Interviewer: A phenylalanine sits in a loop at this site, between a valine and a cysteine. It belongs to our target, a CHY-type domain-containing protein from Chloroflexota.

The target sequence is: MRATCQYRKRLSRCHRAAIAACVFCGRTFCPEHGLHYDDESDVCLREVCQAKRQDLVAHLAWRQAAIERSNRGFCGIPECDGERWGQCSKCHALFCERHLHDSEEKVRQGFAVFTRPASMCDHCLARNKLWSRR

The starting nanobody is: QVQLQESGGGLVQPGGSLRLSCAASGSTFDIIVMGWYRQVPGKERELVATITDDGETYFADSARGRFTISRGNAKNTVYLQMNNLKPEDTAVYYCWSLDPYEMPIPTWGQGTQVTVSS

In silico complex, binder last:
Amino acid sequence: MRATCQYRKRLSRCHRAAIAACVFCGRTFCPEHGLHYDDESDVCLREVCQAKRQDLVAHLAWRQAAIERSNRGFCGIPECDGERWGQCSKCHALFCERHLHDSEEKVRQGFAVFTRPASMCDHCLARNKLWSRR
Amino acid sequence: QVQLQESGGGLVQPGGSLRLSCAASGSTFDIIVMGWYRQVPGKERELVATITDDGETYFADSARGRFTISRGNAKNTVYLQMNNLKPEDTAVYYCWSLDPYEMPIPTWGQGTQVTVSS
């Protein structure tokens, strides 16, 4: 027996058979309450999960473009002629000093979690608000 | 990149228990969901359980009440405790994870065989 759809609207739940689990929230969904995309990702119809899907697609295109620009010697920001200063710890493109900001990241190493200094470009910093939502 | 290493599969008699582990390594702190699917040869892959980074869990009806999923926050691991195993639980169990900064979406483990047979 497959799982049942966990999509909720107000106080009611769908009871149809689930066909997939949302890659962003883990909730299972039926064909009416989620989508299967060309990249093999399954995403439920919750507004936050659809927004995360759209943001991820945009981010991957951004990263490719930013890395290509930084490999040509420029800041990864479009139309910026600044010299490359450092690397964004999230997208890995290179940016000038104005477009790269001090930040922190958590790292797991064996059994320990610790915080270390990191650098993040404006694009990756802007994504944090969406990706912290549940 | 994230790498997933599964362990804990094996042969068990009906009514027995197994604990599957999935250890994530690499740049793992951005993982927001982990979970387990299983696949019986000739059948579609079936969701078993998921857990989010804030600890919410979801289970297939076939697993509800018999399986639990937990996360070792300090250890980059997710565990699937399977109790009261039945022959119909025989399958390859796959760990998976999602990281919003990396490809592919989602990342899959290699699978671990669980066989429930007398």

How do the two meet?

Designer: Every structure and outcome here is computed, with nothing measured. That target residue, Phe24, touches binder Ile32, Val33 and Leu98. All three binding loops, CDR1 to CDR3, take part, as does the framework. Numbering is sequential along each chain and follows no antibody scheme.

Interviewer: The first trial combines F29K, T52M and Y101D. What happens?

Designer: It underperforms the start in silico and is dropped. Originally, binder Phe29 rests on target Lys106 and Arg108, binder Thr52 grazes target Cys25, and binder Tyr101 meets target Lys90 and hydrogen-bonds to Asn128. The variant cannot be placed reliably, so no single change can be blamed.

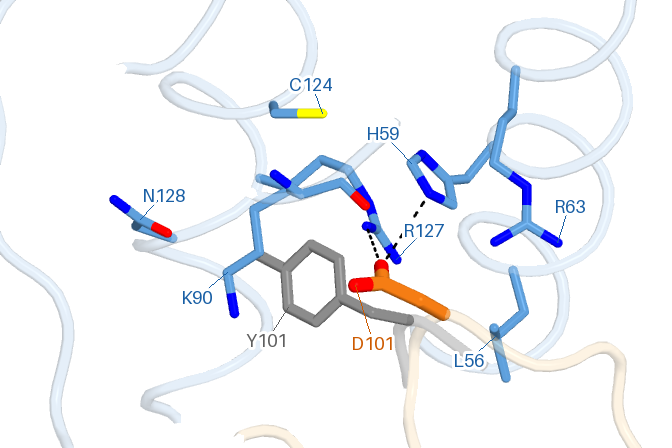
Y101D is shown near target Lys90, Arg127 and Asn128, with the old side chain gray, the new one orange and target residues blue. These views use one predicted model apiece and draw its polar contacts as dashes; the text counts only contacts that most of the models share.

Interviewer: What about L98F, P104Y and P106V, all in CDR3?

Designer: They bring a large predicted gain and become the running best. Binder Phe98 keeps leucine's contacts with target Val23 and Phe24. Where the prolines offered little, binder Tyr104 now lies against target Asp39, Leu56 and Leu60, and binder Val106 against target Ser41. Broader packing plausibly outweighs a lost salt bridge between binder Asp30 and target Lys90, though this trial cannot divide the credit.

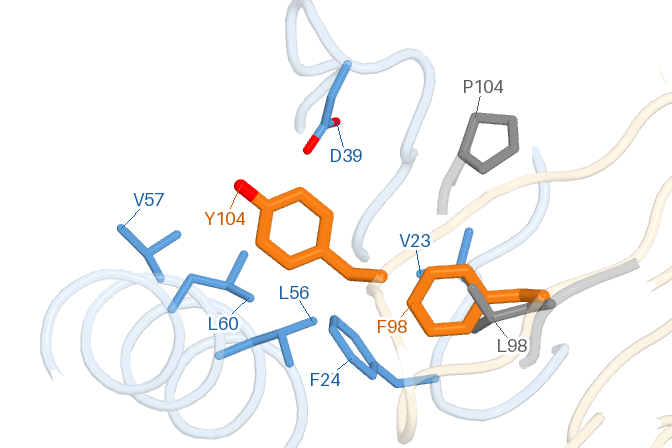
P104Y and L98F appear near target Val23, Phe24, Leu56 and Leu60, with the old binder laid onto the new pose.

Interviewer: On that design, how does F29D fare?

Designer: It scores about level, so Phe29 stays. This CDR1 position trades packing against target Lys106 and Arg108 for contact with Val107 and a salt bridge to Arg116. That basic patch seems to accept either a ring or an acid.

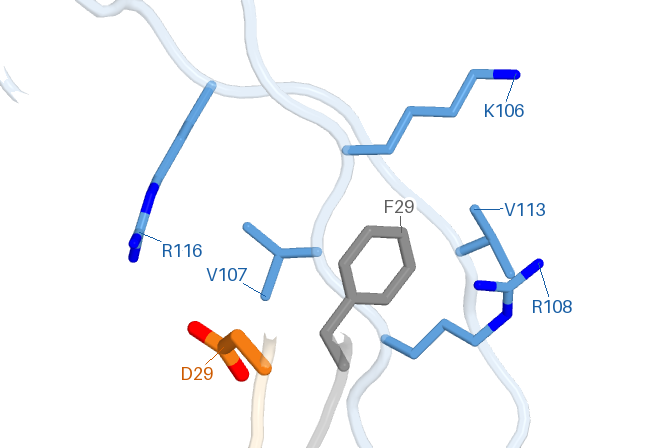
F29D is shown with target Lys106, Val107, Arg108 and Arg116.

Interviewer: And F29V with T50L and D53T?

Designer: Computed binding goes down sharply, and all are discarded. In the running best, besides Phe29's packing, binder Thr50 hydrogen-bonds to the backbone of target Gly26, and binder Asp53 pairs with target Arg134. The changes remove the ring, hydroxyl and charge involved, but no dependable pose emerges to show which matters.

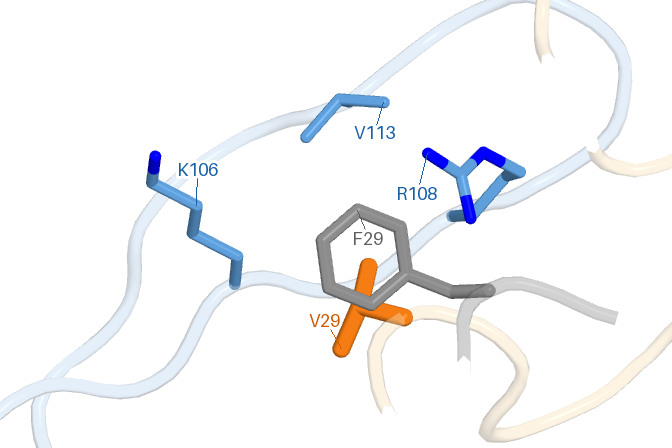
F29V is shown beside target Lys106, Arg108 and Val113.

Interviewer: What does Y101Q do alone?

Designer: Computed binding hardly moves, and tyrosine remains. In the running best, this CDR3 residue only brushes target Lys90 and Trp131, and glutamine brushes Lys90, so there is apparently little to lose.

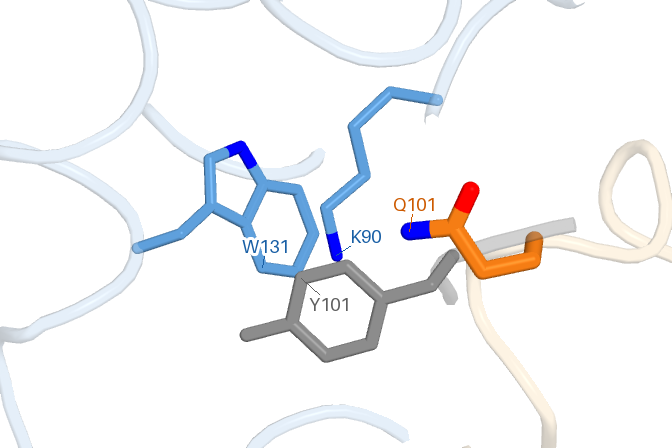
Y101Q appears with target Lys90 and Trp131.

Interviewer: How about I32Y, T57S and F59Y together?

Designer: They tie in silico and are not kept. In CDR1, binder Tyr32 preserves isoleucine's contact with target Phe24 and adds a hydrogen bond to target Lys52. Binder positions 57 and 59, in CDR2, scarcely reach the target before or after. An extra hydrogen bond need not improve a design.

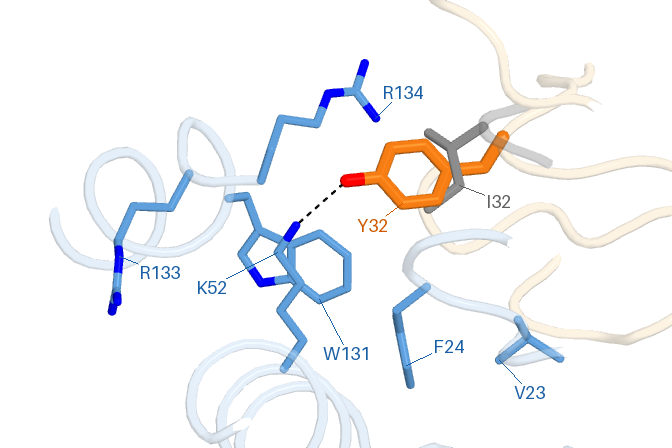
I32Y is shown near target Phe24, Lys52 and Trp131.

Interviewer: What comes of Y104F?

Designer: There is no clear predicted gain or loss, so Tyr104 stays. Phenylalanine still covers target Asp39, Leu56 and Leu60, and also meets target Arg53, while binder Asp53 loses its salt bridge to target Arg134. The ring appears to matter more than its hydroxyl, as would suit a helix face bearing leucines.

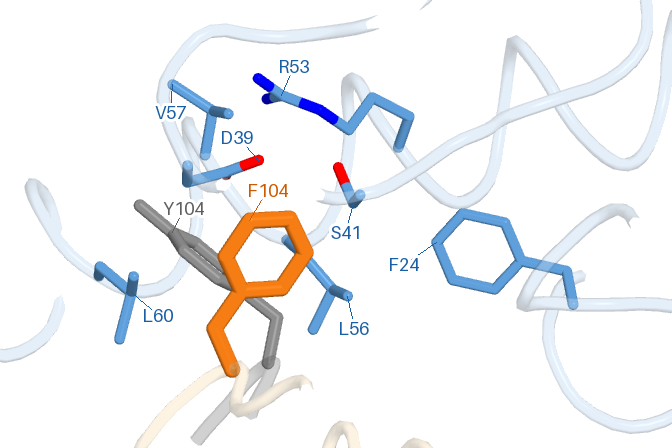
Y104F is shown among target Asp39, Arg53, Leu56 and Leu60.

Interviewer: And T50I, in CDR2?

Designer: It scores far below the running best and is rejected. Binder Thr50 touches target Ala21 while hydrogen-bonding to the Gly26 backbone, and with isoleucine no trustworthy pose is found. Both side chains are branched, but isoleucine is larger and lacks the hydroxyl, suggesting that the bond, the snug fit or both are important.

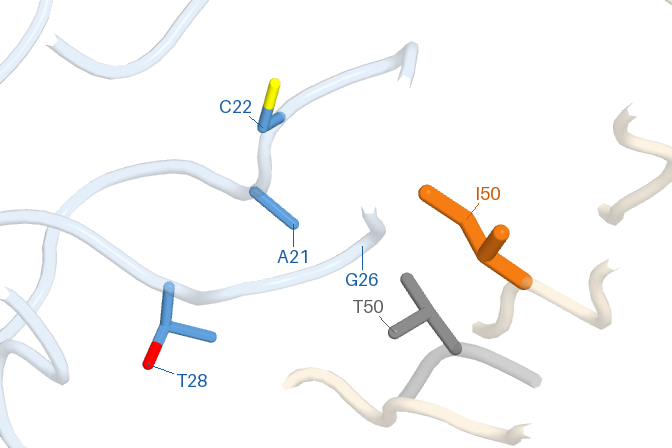
T50I appears beside target Ala21, Gly26 and Thr28.

Interviewer: Where does I105K land?

Designer: It outperforms the running best in silico and replaces it. Neither residue at this CDR3 position holds a consistent target contact. Elsewhere, binder Tyr101 gains packing against target Trp131 and binder Tyr104 against target His59, while binder Asn76 loses a hydrogen bond to target Gly110. The effect may be indirect, as local contacts do not explain it.

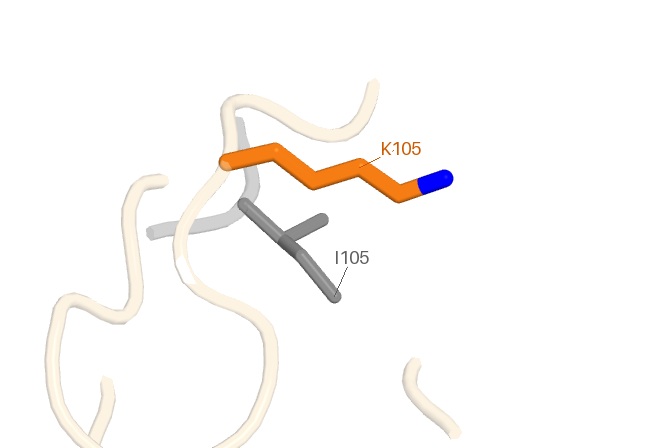
I105K is shown with no target residue near enough to draw.

Interviewer: What follows from F29P, T52M and Y58T?

Designer: A large predicted loss, so none carries forward. In CDR2, binder Tyr58 lies across target Gln6, Gly26 and Arg27, a surface that threonine only skims. Binder Pro29 likewise gives up the packing against target Lys106 and Arg108, although binder Met52 now presses on target Cys25. Losing aromatic coverage is a plausible cause, but the changes are not separated.

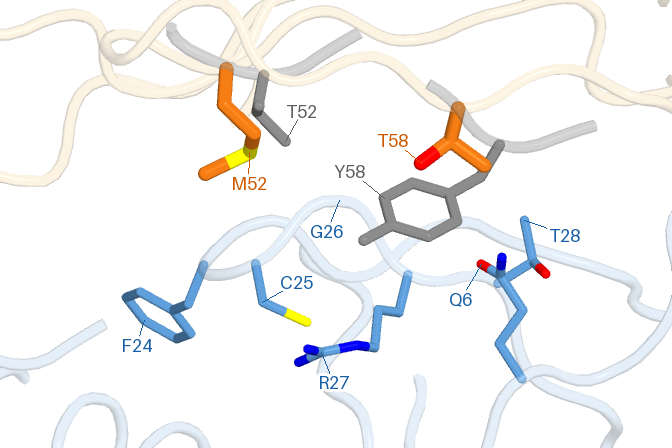
Y58T and T52M are shown with target Gln6, Cys25, Gly26 and Arg27.

Interviewer: What about F29N by itself?

Designer: It roughly matches the running best in silico and is set aside. In place of the ring's packing, asparagine hydrogen-bonds to the backbones of target Lys106 and Arg108 and touches Val107. Again, polar contacts seem able to stand in for the ring.

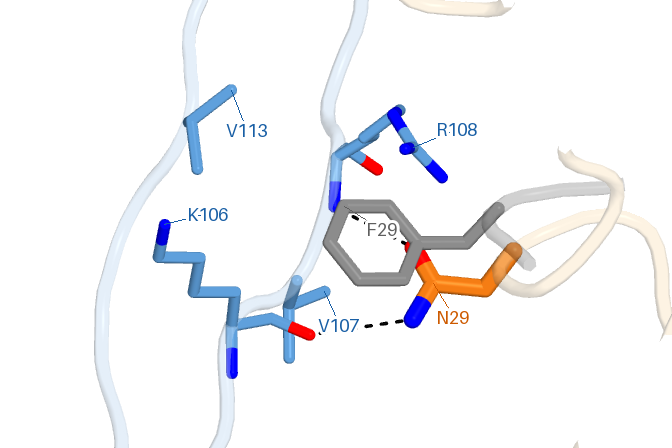
F29N appears near target Lys106, Val107 and Arg108.

Interviewer: How do D30G, V33T and E102W compare?

Designer: Computed binding holds about steady, and the running best stands. Binder position 30 has no lasting contact either way. Binder position 33 moves from touching target Gly26 to touching Val23 and hydrogen-bonding to its backbone. Binder Trp102 leans on target His92, replacing glutamate's hydrogen bond. These may be even trades, or effects that cancel.

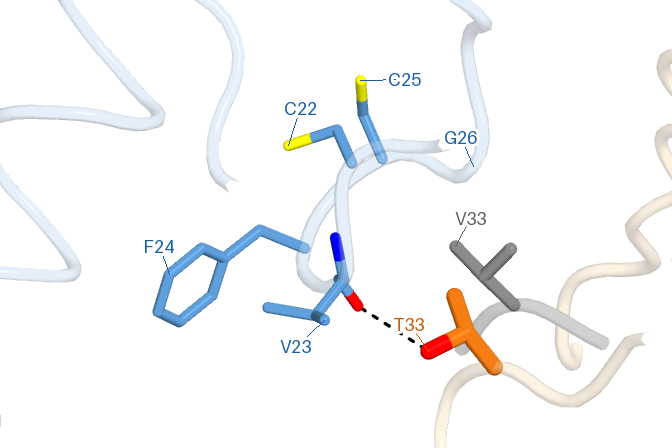
V33T is shown alongside target Val23, Phe24 and Gly26.

Interviewer: And V106A?

Designer: It underperforms badly in silico, so valine stays. Binder Val106 sits against target Ser41, whereas alanine keeps no stable contact. Binder Tyr104 also loses target Leu56, and binder Tyr101 loses target Trp131, despite some new CDR1 contacts. Valine's extra bulk may help seat the whole CDR3 loop.

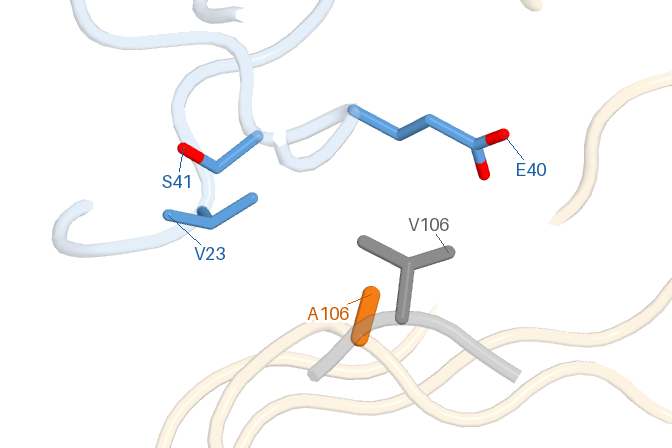
V106A is shown near target Val23, Glu40 and Ser41.

Interviewer: What happens with T50P, T52N and Y104R?

Designer: The trial scores below the running best and is dropped. Binder Pro50 still packs but lacks the hydrogen bond to target Gly26, while binder Asn52 bonds to the backbone of target Cys25. Binder Arg104 retains contact with target Leu56 and Leu60 and forms a salt bridge with Asp39, but lies near the like charge of target Arg53. The pose shifts, and binder Tyr37 loses its bond to the backbone of target Ala21. Any of these disruptions could contribute.

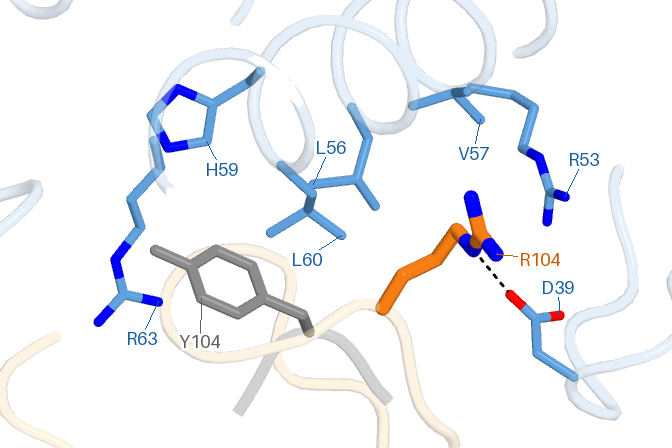
Y104R appears among target Asp39, Arg53, Leu56 and Leu60.

Interviewer: How does V33I do in CDR1?

Designer: Computed binding goes down, and valine is retained. The side chain's contact moves from target Gly26 to Val23, and binder Leu47 exchanges target Ile19 for Ala21. Threonine also reaches Val23 without an overall loss, albeit alongside other changes, so isoleucine's greater size is the likelier problem.

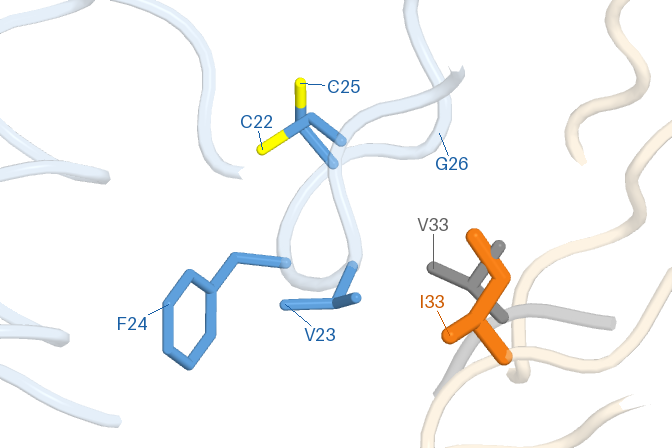
V33I is shown beside target Val23, Cys25 and Gly26.

Interviewer: And D53E, in CDR2?

Designer: It scores about the same, leaving aspartate in place. The longer acid switches its salt bridge from target Arg134 to target Arg108, apparently an even exchange.

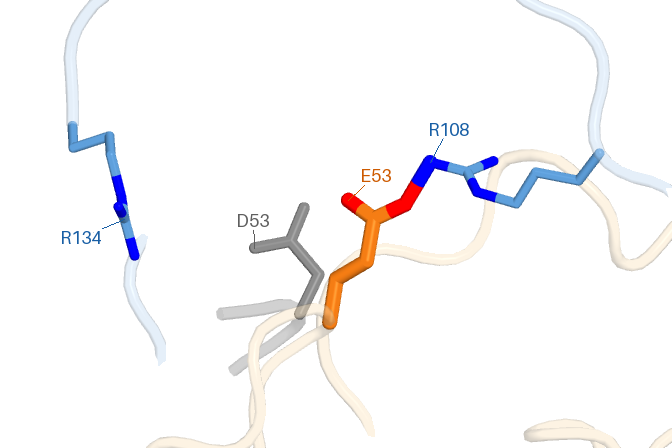
D53E is shown with target Arg108 and Arg134.

Interviewer: Which design is best overall?

Designer: The one carrying L98F, P104Y, I105K and P106V. It scores far above the start, and its interface is predicted with confidence.

Its sequence is: QVQLQESGGGLVQPGGSLRLSCAASGSTFDIIVMGWYRQVPGKERELVATITDDGETYFADSARGRFTISRGNAKNTVYLQMNNLKPEDTAVYYCWSFDPYEMYKVTWGQGTQVTVSS

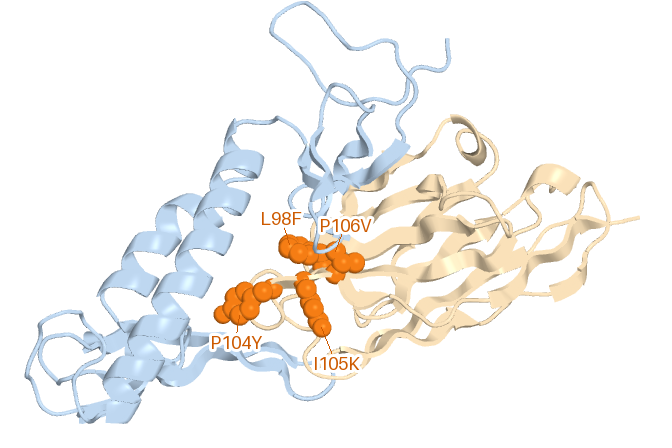
The whole final complex shows the target in pale blue and the binder in pale orange, with side chains that differ from the start as orange spheres.

Interviewer: So what does this target want from a binder?

Designer: The predictions favor broad CDR3 packing: an aromatic ring at binder position 104 over target Leu56 and Leu60, and valine at 106 against target Ser41. Binder Phe98 covers target Val23 and Phe24, though its own contribution is not isolated. Lysine is favored over isoleucine at binder position 105, without a direct partner.

Around target Gly26, they favor binder Thr50 with its hydroxyl, a valine-sized residue at 33 and, less certainly, Tyr58. Binder positions 29 and 101 accept some polar replacements, and 53 takes either acid. They argue against a bulkier hydrophobic residue at binder position 50, enlarging 33 or shrinking 106.